Biochemist: This site on methionyl-tRNA synthetase mixes acidic and basic side chains with small nonpolar patches, mostly on loops. How does an antibody Fv satisfy both charges while competing with water for so polar a surface?

The target sequence: MDSAFLTVGYDDFARLDLRIGTIIEVKPHPRSTRHYIVQIEVGEQPLQTVTALAPYYAADALLHQQVVVLCNLKPSLVAGVQSQCMLLCAETQDGEESVLLTPQRTIASGVRIV

The starting heavy and light chains: VH: EVQLVQSGAEVKKPGASVKVSCKASGYTFTDYYMHWVRQAPGQGLEWIGYIELKDGKTTYRRKFQGRVTMTADTSTSTVYMELSSLRSEDTAVYYCARTTPKTQSLAYWGQGTLVTVSS VL: DVQVTQSPSSLSASVGDRVTITCRSSQSIDEDDQYNDVSWYLHKPGKAPQLLIYEVSTRASGVPDRFSGSGSGTDFTLTISSLQPEDFATYYCQQEDFGILTFGQGTKVEIK

Modelled complex:
Amino acid sequence: MDSAFLTVGYDDFARLDLRIGTIIEVKPHPRSTRHYIVQIEVGEQPLQTVTALAPYYAADALLHQQVVVLCNLKPSLVAGVQSQCMLLCAETQDGEESVLLTPQRTIASGVRIV
Amino acid sequence: EVQLVQSGAEVKKPGASVKVSCKASGYTFTDYYMHWVRQAPGQGLEWIGYIELKDGKTTYRRKFQGRVTMTADTSTSTVYMELSSLRSEDTAVYYCARTTPKTQSLAYWGQGTLVTVSS
Amino acid sequence: DVQVTQSPSSLSASVGDRVTITCRSSQSIDEDDQYNDVSWYLHKPGKAPQLLIYEVSTRASGVPDRFSGSGSGTDFTLTISSLQPEDFATYYCQQEDFGILTFGQGTKVEIK
Repeated sequence: MDSAFLTVGYDDFARLDLRIGTIIEVKPHPRSTRHYIVQIEVGEQPLQTVTALAPYYAADALLHQQVVVLCNLKPSLVAGVQSQCMLLCAETQDGEESVLLTPQRTIASGVRIV
Repeated sequence: EVQLVQSGAEVKKPGASVKVSCKASGYTFTDYYMHWVRQAPGQGLEWIGYIELKDGKTTYRRKFQGRVTMTADTSTSTVYMELSSLRSEDTAVYYCARTTPKTQSLAYWGQGTLVTVSS
Repeated sequence: DVQVTQSPSSLSASVGDRVTITCRSSQSIDEDDQYNDVSWYLHKPGKAPQLLIYEVSTRASGVPDRFSGSGSGTDFTLTISSLQPEDFATYYCQQEDFGILTFGQGTKVEIK
């Protein structure tokens, strides 16, 4: 573990568009048993993410959960399927546990995280 | 703690079959693939195939197709690899290996099972 | 099918040396797709292989930071920045194509 934190300015944090989203659809990825294709309500239109949460969560345990979403991540492909954003998780160093971040209380979807 | 414990060494004659077991513990057995990899004396690692434990689907390297069968017993969290029509070049240490949660990279390995094929 | 070739087949080095091993694939991975799985393993006689690097450059849990991976397209590199006594072993790269694994032939790192 690094004994000193690398510093960032507030402007660095402010460039991240982090919001609360609500998971509205979870489907298995057609080519990977480890990934779900997830639709997230977070603004005017849903964002799609492709996330490797299948080893950690059943699909019905994710559906309708509120999550922390990085909304302005550069879109990319994951095994041929477009991913537009990222869900924030806390993971153990060995990757054997991955725990999805959720708000402590229900709040409106789309609110910005500060 | 993830552990993979394999069955003991085997000595076989050409033409016979061998069945190696791999007992898994420390994780949810059906959430992962199990791969089998071998190493013949003086050779590198050679991938044989995998079994997907959720539904029993298998994929084998072409050279082993028709001679290898991988099965699993979910009640005992045990995977089996059977190799038939053995030849002397099948002499090797056989490993089972579990992937990382998010990739097909092999993070956890059994201790290996030496299979010797001699006439 | 994918073929993977390592270079060199063997090398001699001293403790403290920087060691570089290369891996070339017959098929290019899609650099724009995050499903890229090139891995590196360490193997010592009498022991099971140990995963060092996966997804090209991610160190596995417990792997010292002297090990690093890099590369793109068909060419990939494992670097050991300062070789330690426990690092004398055979190293394998491995490319993954949706579950199908192909290993390089191995690189033996020997004490000079």

Structural biologist: Structures and outcomes alike are computed here, with no assay behind them. Numbering runs sequentially along each chain, and "heavy" or "light" always marks an antibody residue.

Biochemist: Heavy Thr100, in CDR-H3, makes a backbone hydrogen bond with target Arg34. Does the Thr100Leu variant hold on as well as the start?

Structural biologist: Yes, about as well, by prediction. Leucine keeps that bond, which probably depends little on the side chain. The start remains the working design.

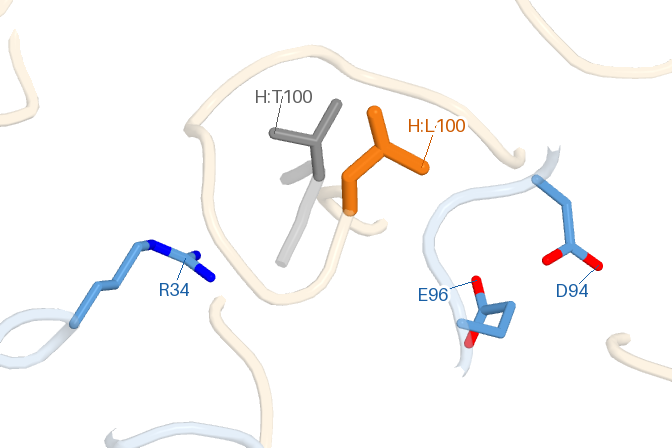
Heavy Thr100Leu, with the old side chain gray, the new one orange, and target Arg34, Asp94 and Glu96 blue. Dashes in these pictures mark polar contacts in a single prediction; the text counts only contacts that most of the models share.

Biochemist: Next door, heavy Thr99 also hydrogen-bonds to target Arg34. Does Thr99Asp lose or gain affinity?

Structural biologist: Neither is predicted, so threonine stays. Aspartate forms a salt bridge with that arginine, perhaps trading one useful polar contact for another, while some light-chain contacts shift.

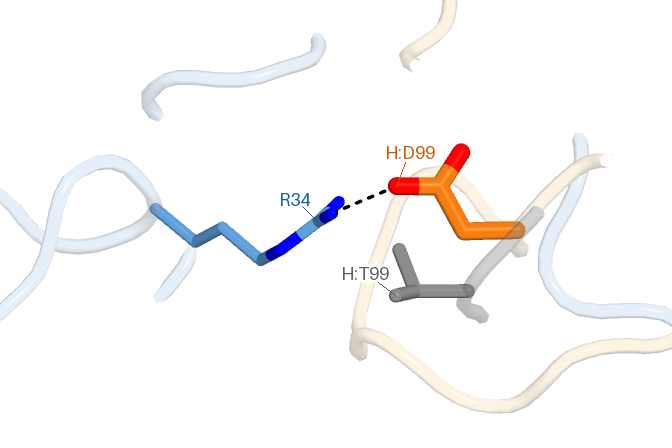
Heavy Thr99Asp beside target Arg34.

Biochemist: Light Asp33, in CDR-L1, lies against target Leu77, Val78 and Ala79 and hydrogen-bonds to the backbone of Ala79 and Gly80. Does Asp33Tyr cost us anything?

Structural biologist: Yes, predicted binding drops. The tyrosine cannot be placed reliably, so its contacts are unknown. A bulky ring is probably a poor substitute for a small carboxylate that accepts bonds from backbone amides.

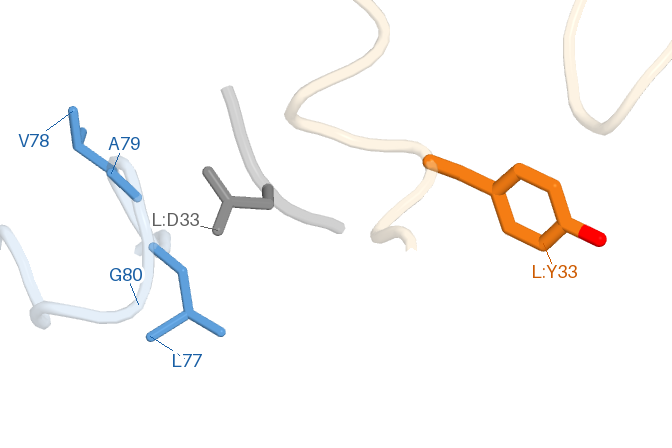
Light Asp33Tyr, overlaid on the earlier design's pose, with target Leu77, Val78, Ala79 and Gly80.

Biochemist: Heavy Lys102, in CDR-H3, rests on target Ala52 and Tyr56 and pairs with Glu91. True or false: Lys102Val would outperform the working design.

Structural biologist: False, it is expected to underperform. Valine's placement is uncertain, but it lacks both the reach and the charge for that salt bridge, which may explain the loss.

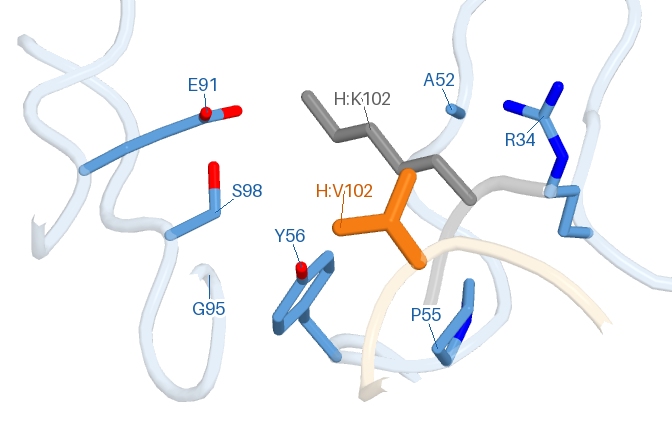
Heavy Lys102Val among target residues including Ala52, Tyr56 and Glu91.

Biochemist: Heavy Glu52, in CDR-H2, only grazes target Thr33. What happens if we go with Glu52Tyr?

Structural biologist: Predicted binding improves greatly, and this becomes the working design. Tyrosine settles against that threonine, probably offering a broad contact surface that sheds water more easily than a carboxylate does.

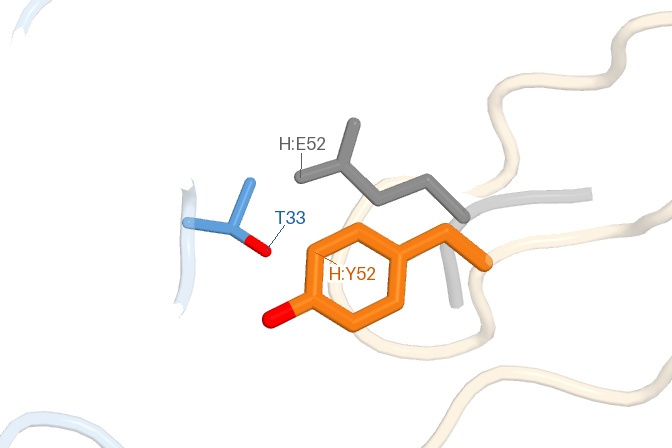
Heavy Glu52Tyr beside target Thr33.

Biochemist: In this design, heavy Thr103 of CDR-H3 just brushes target Arg34. Does Thr103Asp hold on as well?

Structural biologist: No, its modelled hold is far weaker. Aspartate lies against the arginine without forming a salt bridge, while heavy Tyr52 loses target Thr33 and heavy Lys102 loses target Ala52. The added charge may disturb how the loops sit.

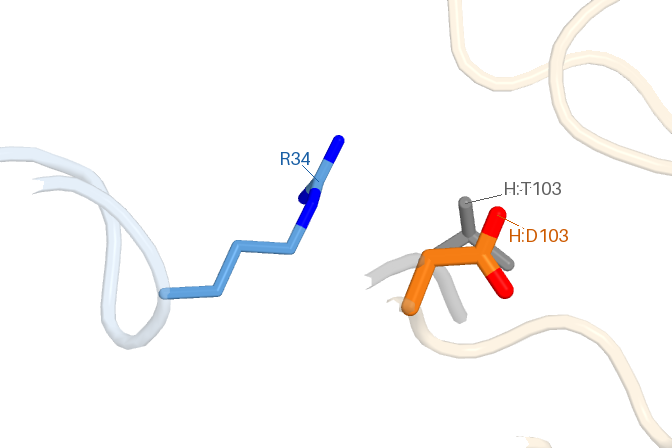
Heavy Thr103Asp with target Arg34.

Biochemist: From that same marginal contact, does heavy Thr103Trp gain or lose affinity?

Structural biologist: It loses predicted affinity. Tryptophan only skims target Arg34 and His35, and light Asp33 stops packing against target Ala79. The bulk apparently finds no pocket, so threonine stays.

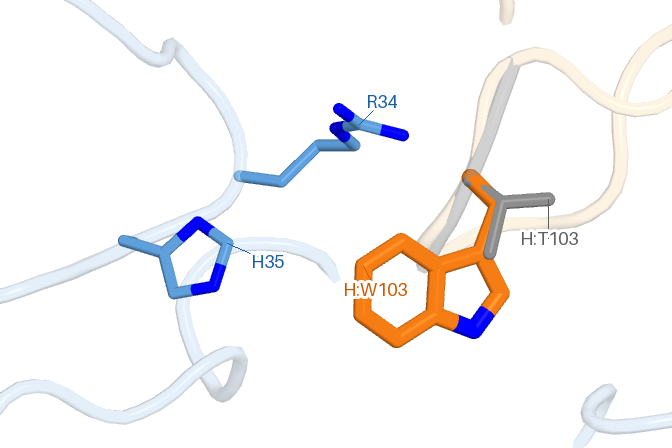
Heavy Thr103Trp with target Arg34 and His35.

Biochemist: Light Phe98, in CDR-L3, sits against target Arg31 and Ala79. Is there a cost to Phe98Tyr?

Structural biologist: Yes, a large one in computed binding. Tyrosine keeps only the arginine contact. Light Asp33 also loses its packing with target Ala79, and heavy Tyr52 leaves target Thr33. Accommodating the hydroxyl may shift the antibody.

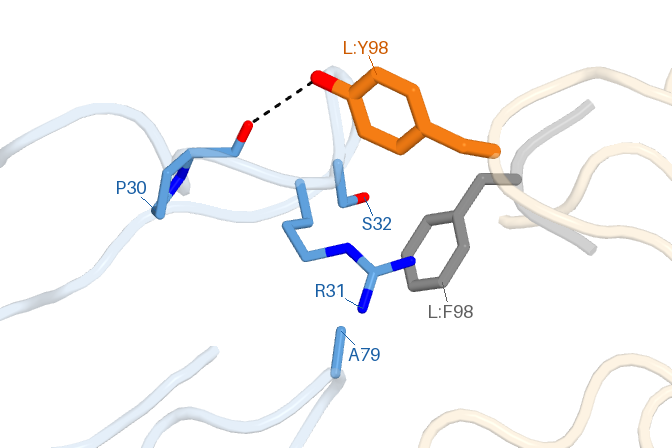
Light Phe98Tyr with target Pro30, Arg31, Ser32 and Ala79.

Biochemist: In the working design, heavy Lys102 still touches target Ala52 and Tyr56 and pairs with Glu91, and it also has a backbone hydrogen bond with Arg34. True or false: Lys102Ser would beat that design.

Structural biologist: False, it is predicted to bind less well. Serine retains only the backbone bond. With a short polar residue and a short nonpolar one both falling behind, lysine's length and positive charge seem to be what this position needs.

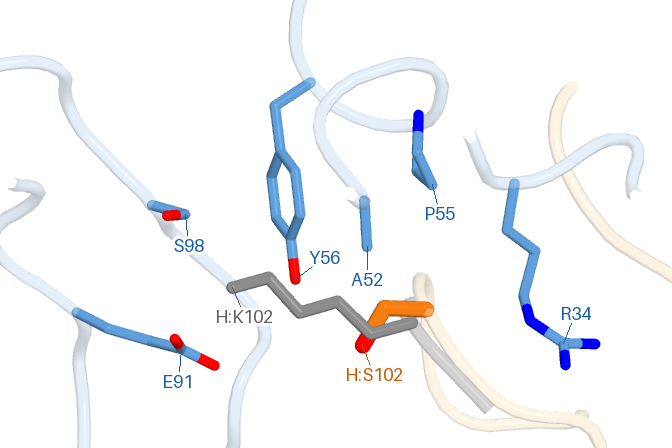
Heavy Lys102Ser among target residues including Arg34, Ala52, Tyr56 and Glu91.

Biochemist: Back at light Phe98, whose ring meets target Arg31 and Ala79, what happens with Phe98Leu?

Structural biologist: Modelled binding gets weaker. Leucine touches target Arg31 and Ser32 but misses Ala79. Heavy Gln104 gains a hydrogen bond to target Thr33, while heavy Tyr33, Tyr52 and Lys102 all lose contacts. Both replacements suggest that phenylalanine has the shape to span this patch, and it stays.

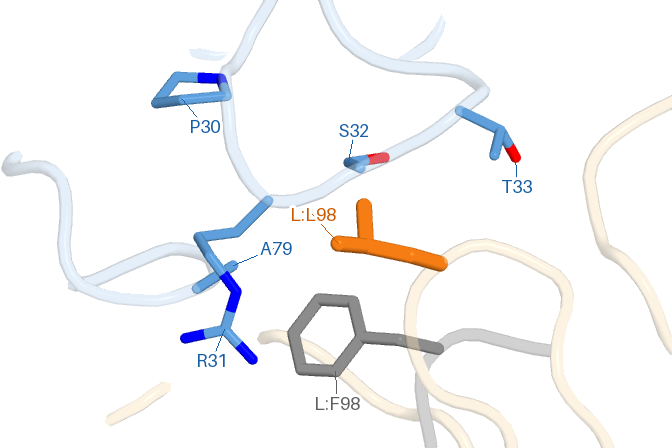
Light Phe98Leu with target Pro30, Arg31, Ser32, Thr33 and Ala79.

Biochemist: Heavy Tyr52 leans on target Thr33. Does the Tyr52Arg variant hold on as well?

Structural biologist: No, it is expected to hold on far less well. Arginine hardly reaches the threonine, much like the starting glutamate. Neither charge matches tyrosine here, which suggests that the benefit comes from the ring's packing more than from simply removing an acid.

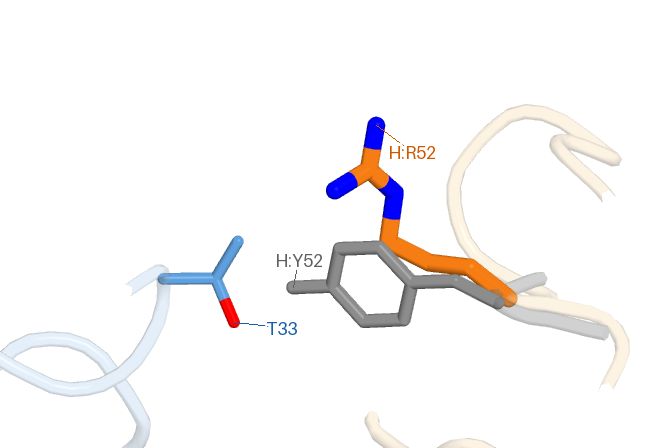
Heavy Tyr52Arg beside target Thr33.

Biochemist: Light Thr58, in CDR-L2, has no consistent partner on the target. Does Thr58Arg lose or gain affinity?

Structural biologist: It gains predicted affinity and joins heavy Tyr52 in the working design. Arginine forms a salt bridge with target Glu91, probably spanning a gap that threonine cannot. Contacts with target Arg34 also rearrange: heavy Tyr33 now lies against it, and heavy Thr99 and Thr100 hydrogen-bond to it, while heavy Lys102 and light Tyr35 give up their bonds there. The salt bridge may therefore be only part of the benefit.

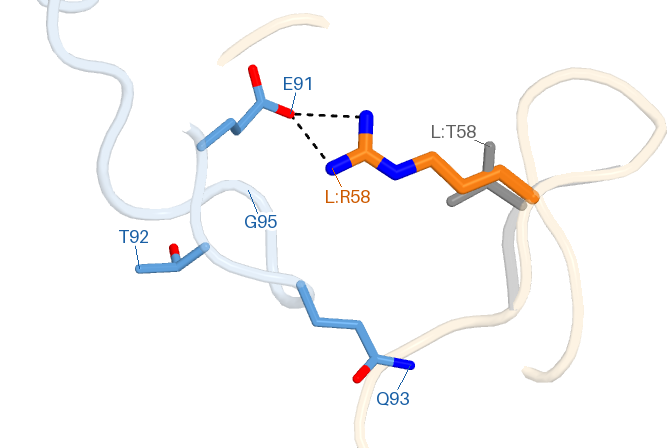
Light Thr58Arg with target Glu91, Thr92, Gln93 and Gly95.

Biochemist: So heavy Thr99 hydrogen-bonds to target Arg34 in this design. Does Thr99Ser cost us anything?

Structural biologist: Yes, computed binding falls sharply. Serine keeps a hydroxyl but makes no lasting contact with the target. Target Arg34 loses its contacts with heavy Tyr33, Thr100 and Pro101 and turns to heavy Lys102, light Tyr35 and light Asp37. Threonine's methyl may help orient its hydroxyl. Since aspartate is tolerated in the starting design, what matters is probably engaging the arginine, by either kind of bond.

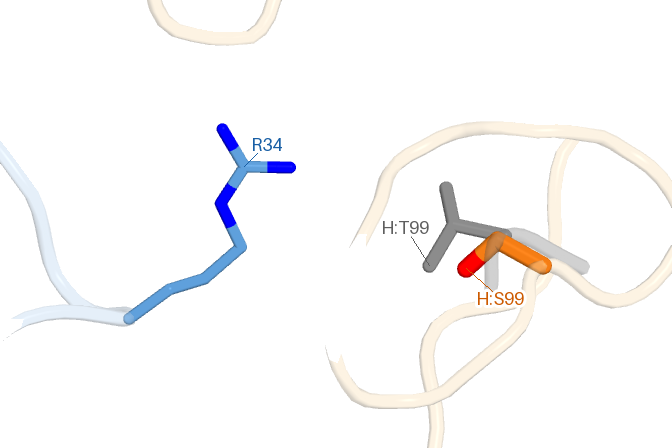
Heavy Thr99Ser beside target Arg34.

Biochemist: Heavy Tyr108, at the end of CDR-H3, rests against target Glu96. True or false: Tyr108Phe would outperform the working design.

Structural biologist: False, the two are predicted to roughly tie. Phenylalanine only brushes the glutamate, and heavy Thr100 loses its backbone bond with target Arg34. The hydroxyl seems to contribute little here, but without a gain, tyrosine stays.

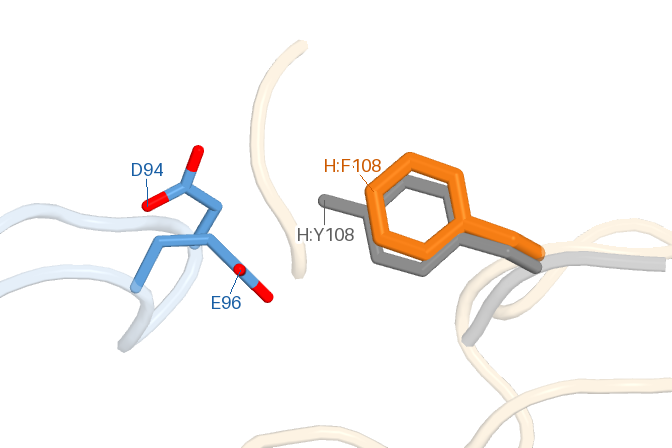
Heavy Tyr108Phe with target Asp94 and Glu96.

Biochemist: Light Arg59, in CDR-L2, makes glancing contact with target Gln93. What happens to binding with Arg59Gln?

Structural biologist: It is roughly unchanged in the prediction, so the replacement is not carried forward. Glutamine touches the same residue just as lightly. This position probably lies at the rim, where its charge has no close partner.

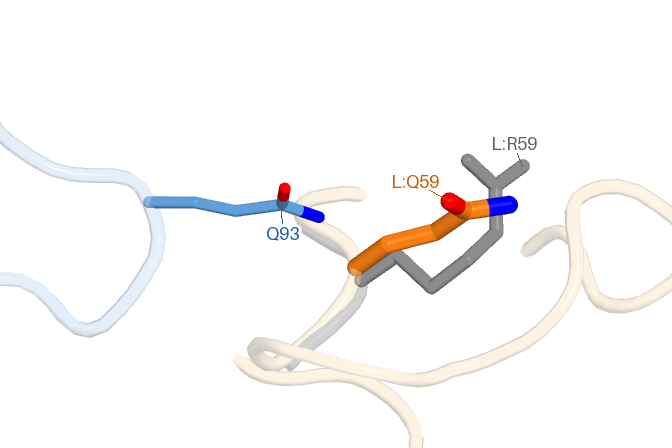
Light Arg59Gln beside target Gln93.

Biochemist: Its neighbour, light Arg58, pairs with target Glu91. Does the Arg58Gly variant hold on as well?

Structural biologist: No, its predicted hold is far weaker. Glycine has no stable contact with the target, and heavy Tyr33 comes away from target Arg34. Like threonine, it cannot supply the salt bridge, and it may also loosen the loop.

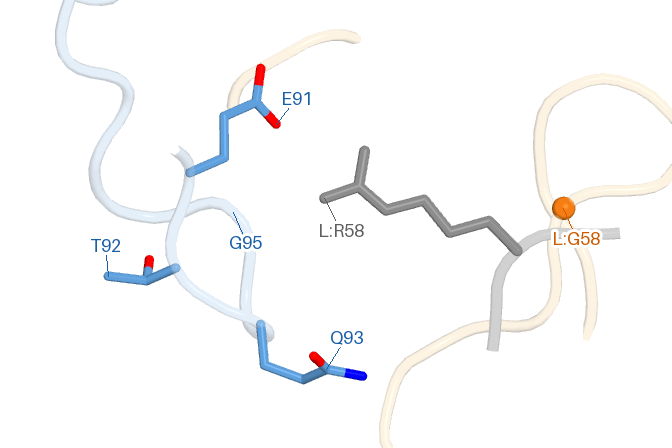
Light Arg58Gly with target Glu91, Thr92, Gln93 and Gly95.

Biochemist: Which design ranks highest overall?

Structural biologist: The one carrying heavy Glu52Tyr + light Thr58Arg. It is predicted to bind far better than the start, with moderate confidence in the modelled interface.

Its heavy and light chains: VH: EVQLVQSGAEVKKPGASVKVSCKASGYTFTDYYMHWVRQAPGQGLEWIGYIYLKDGKTTYRRKFQGRVTMTADTSTSTVYMELSSLRSEDTAVYYCARTTPKTQSLAYWGQGTLVTVSS VL: DVQVTQSPSSLSASVGDRVTITCRSSQSIDEDDQYNDVSWYLHKPGKAPQLLIYEVSRRASGVPDRFSGSGSGTDFTLTISSLQPEDFATYYCQQEDFGILTFGQGTKVEIK

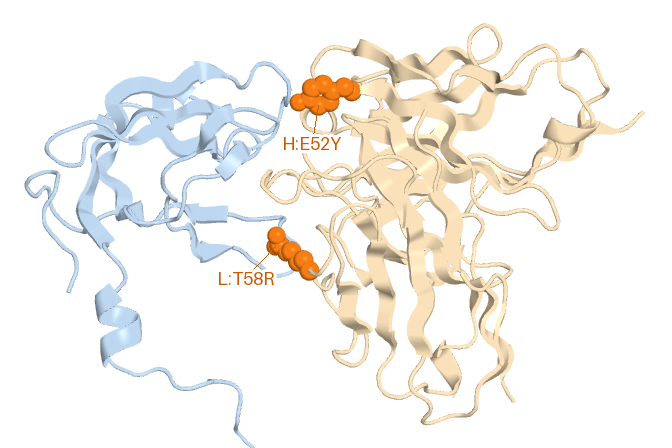
The whole complex, with the target pale blue, the antibody pale orange, and heavy Tyr52 and light Arg58 as orange spheres.

Biochemist: What does this target want from a binder, then?

Structural biologist: The predictions favor long, positive side chains at heavy 102 and light 58, both paired with target Glu91. They favor tyrosine at heavy 52 against target Thr33, and phenylalanine at light 98 across target Arg31 and Ala79. They also favor a small acceptor, aspartate, at light 33 for the backbone of target Ala79 and Gly80, and a CDR-H3 that holds target Arg34 through backbone bonds and a polar side chain, such as threonine, at heavy 99.

They argue against shortening either basic residue, putting a charge at heavy 52, swapping light Phe98 for tyrosine or leucine, or trimming heavy Thr99 to serine. A bulky ring at light 33 or heavy 103 is also disfavored, as is an acid at heavy 103, even with a target arginine nearby. Heavy 100, heavy 108 and light 59 appear more forgiving, though each has been tried with only one replacement.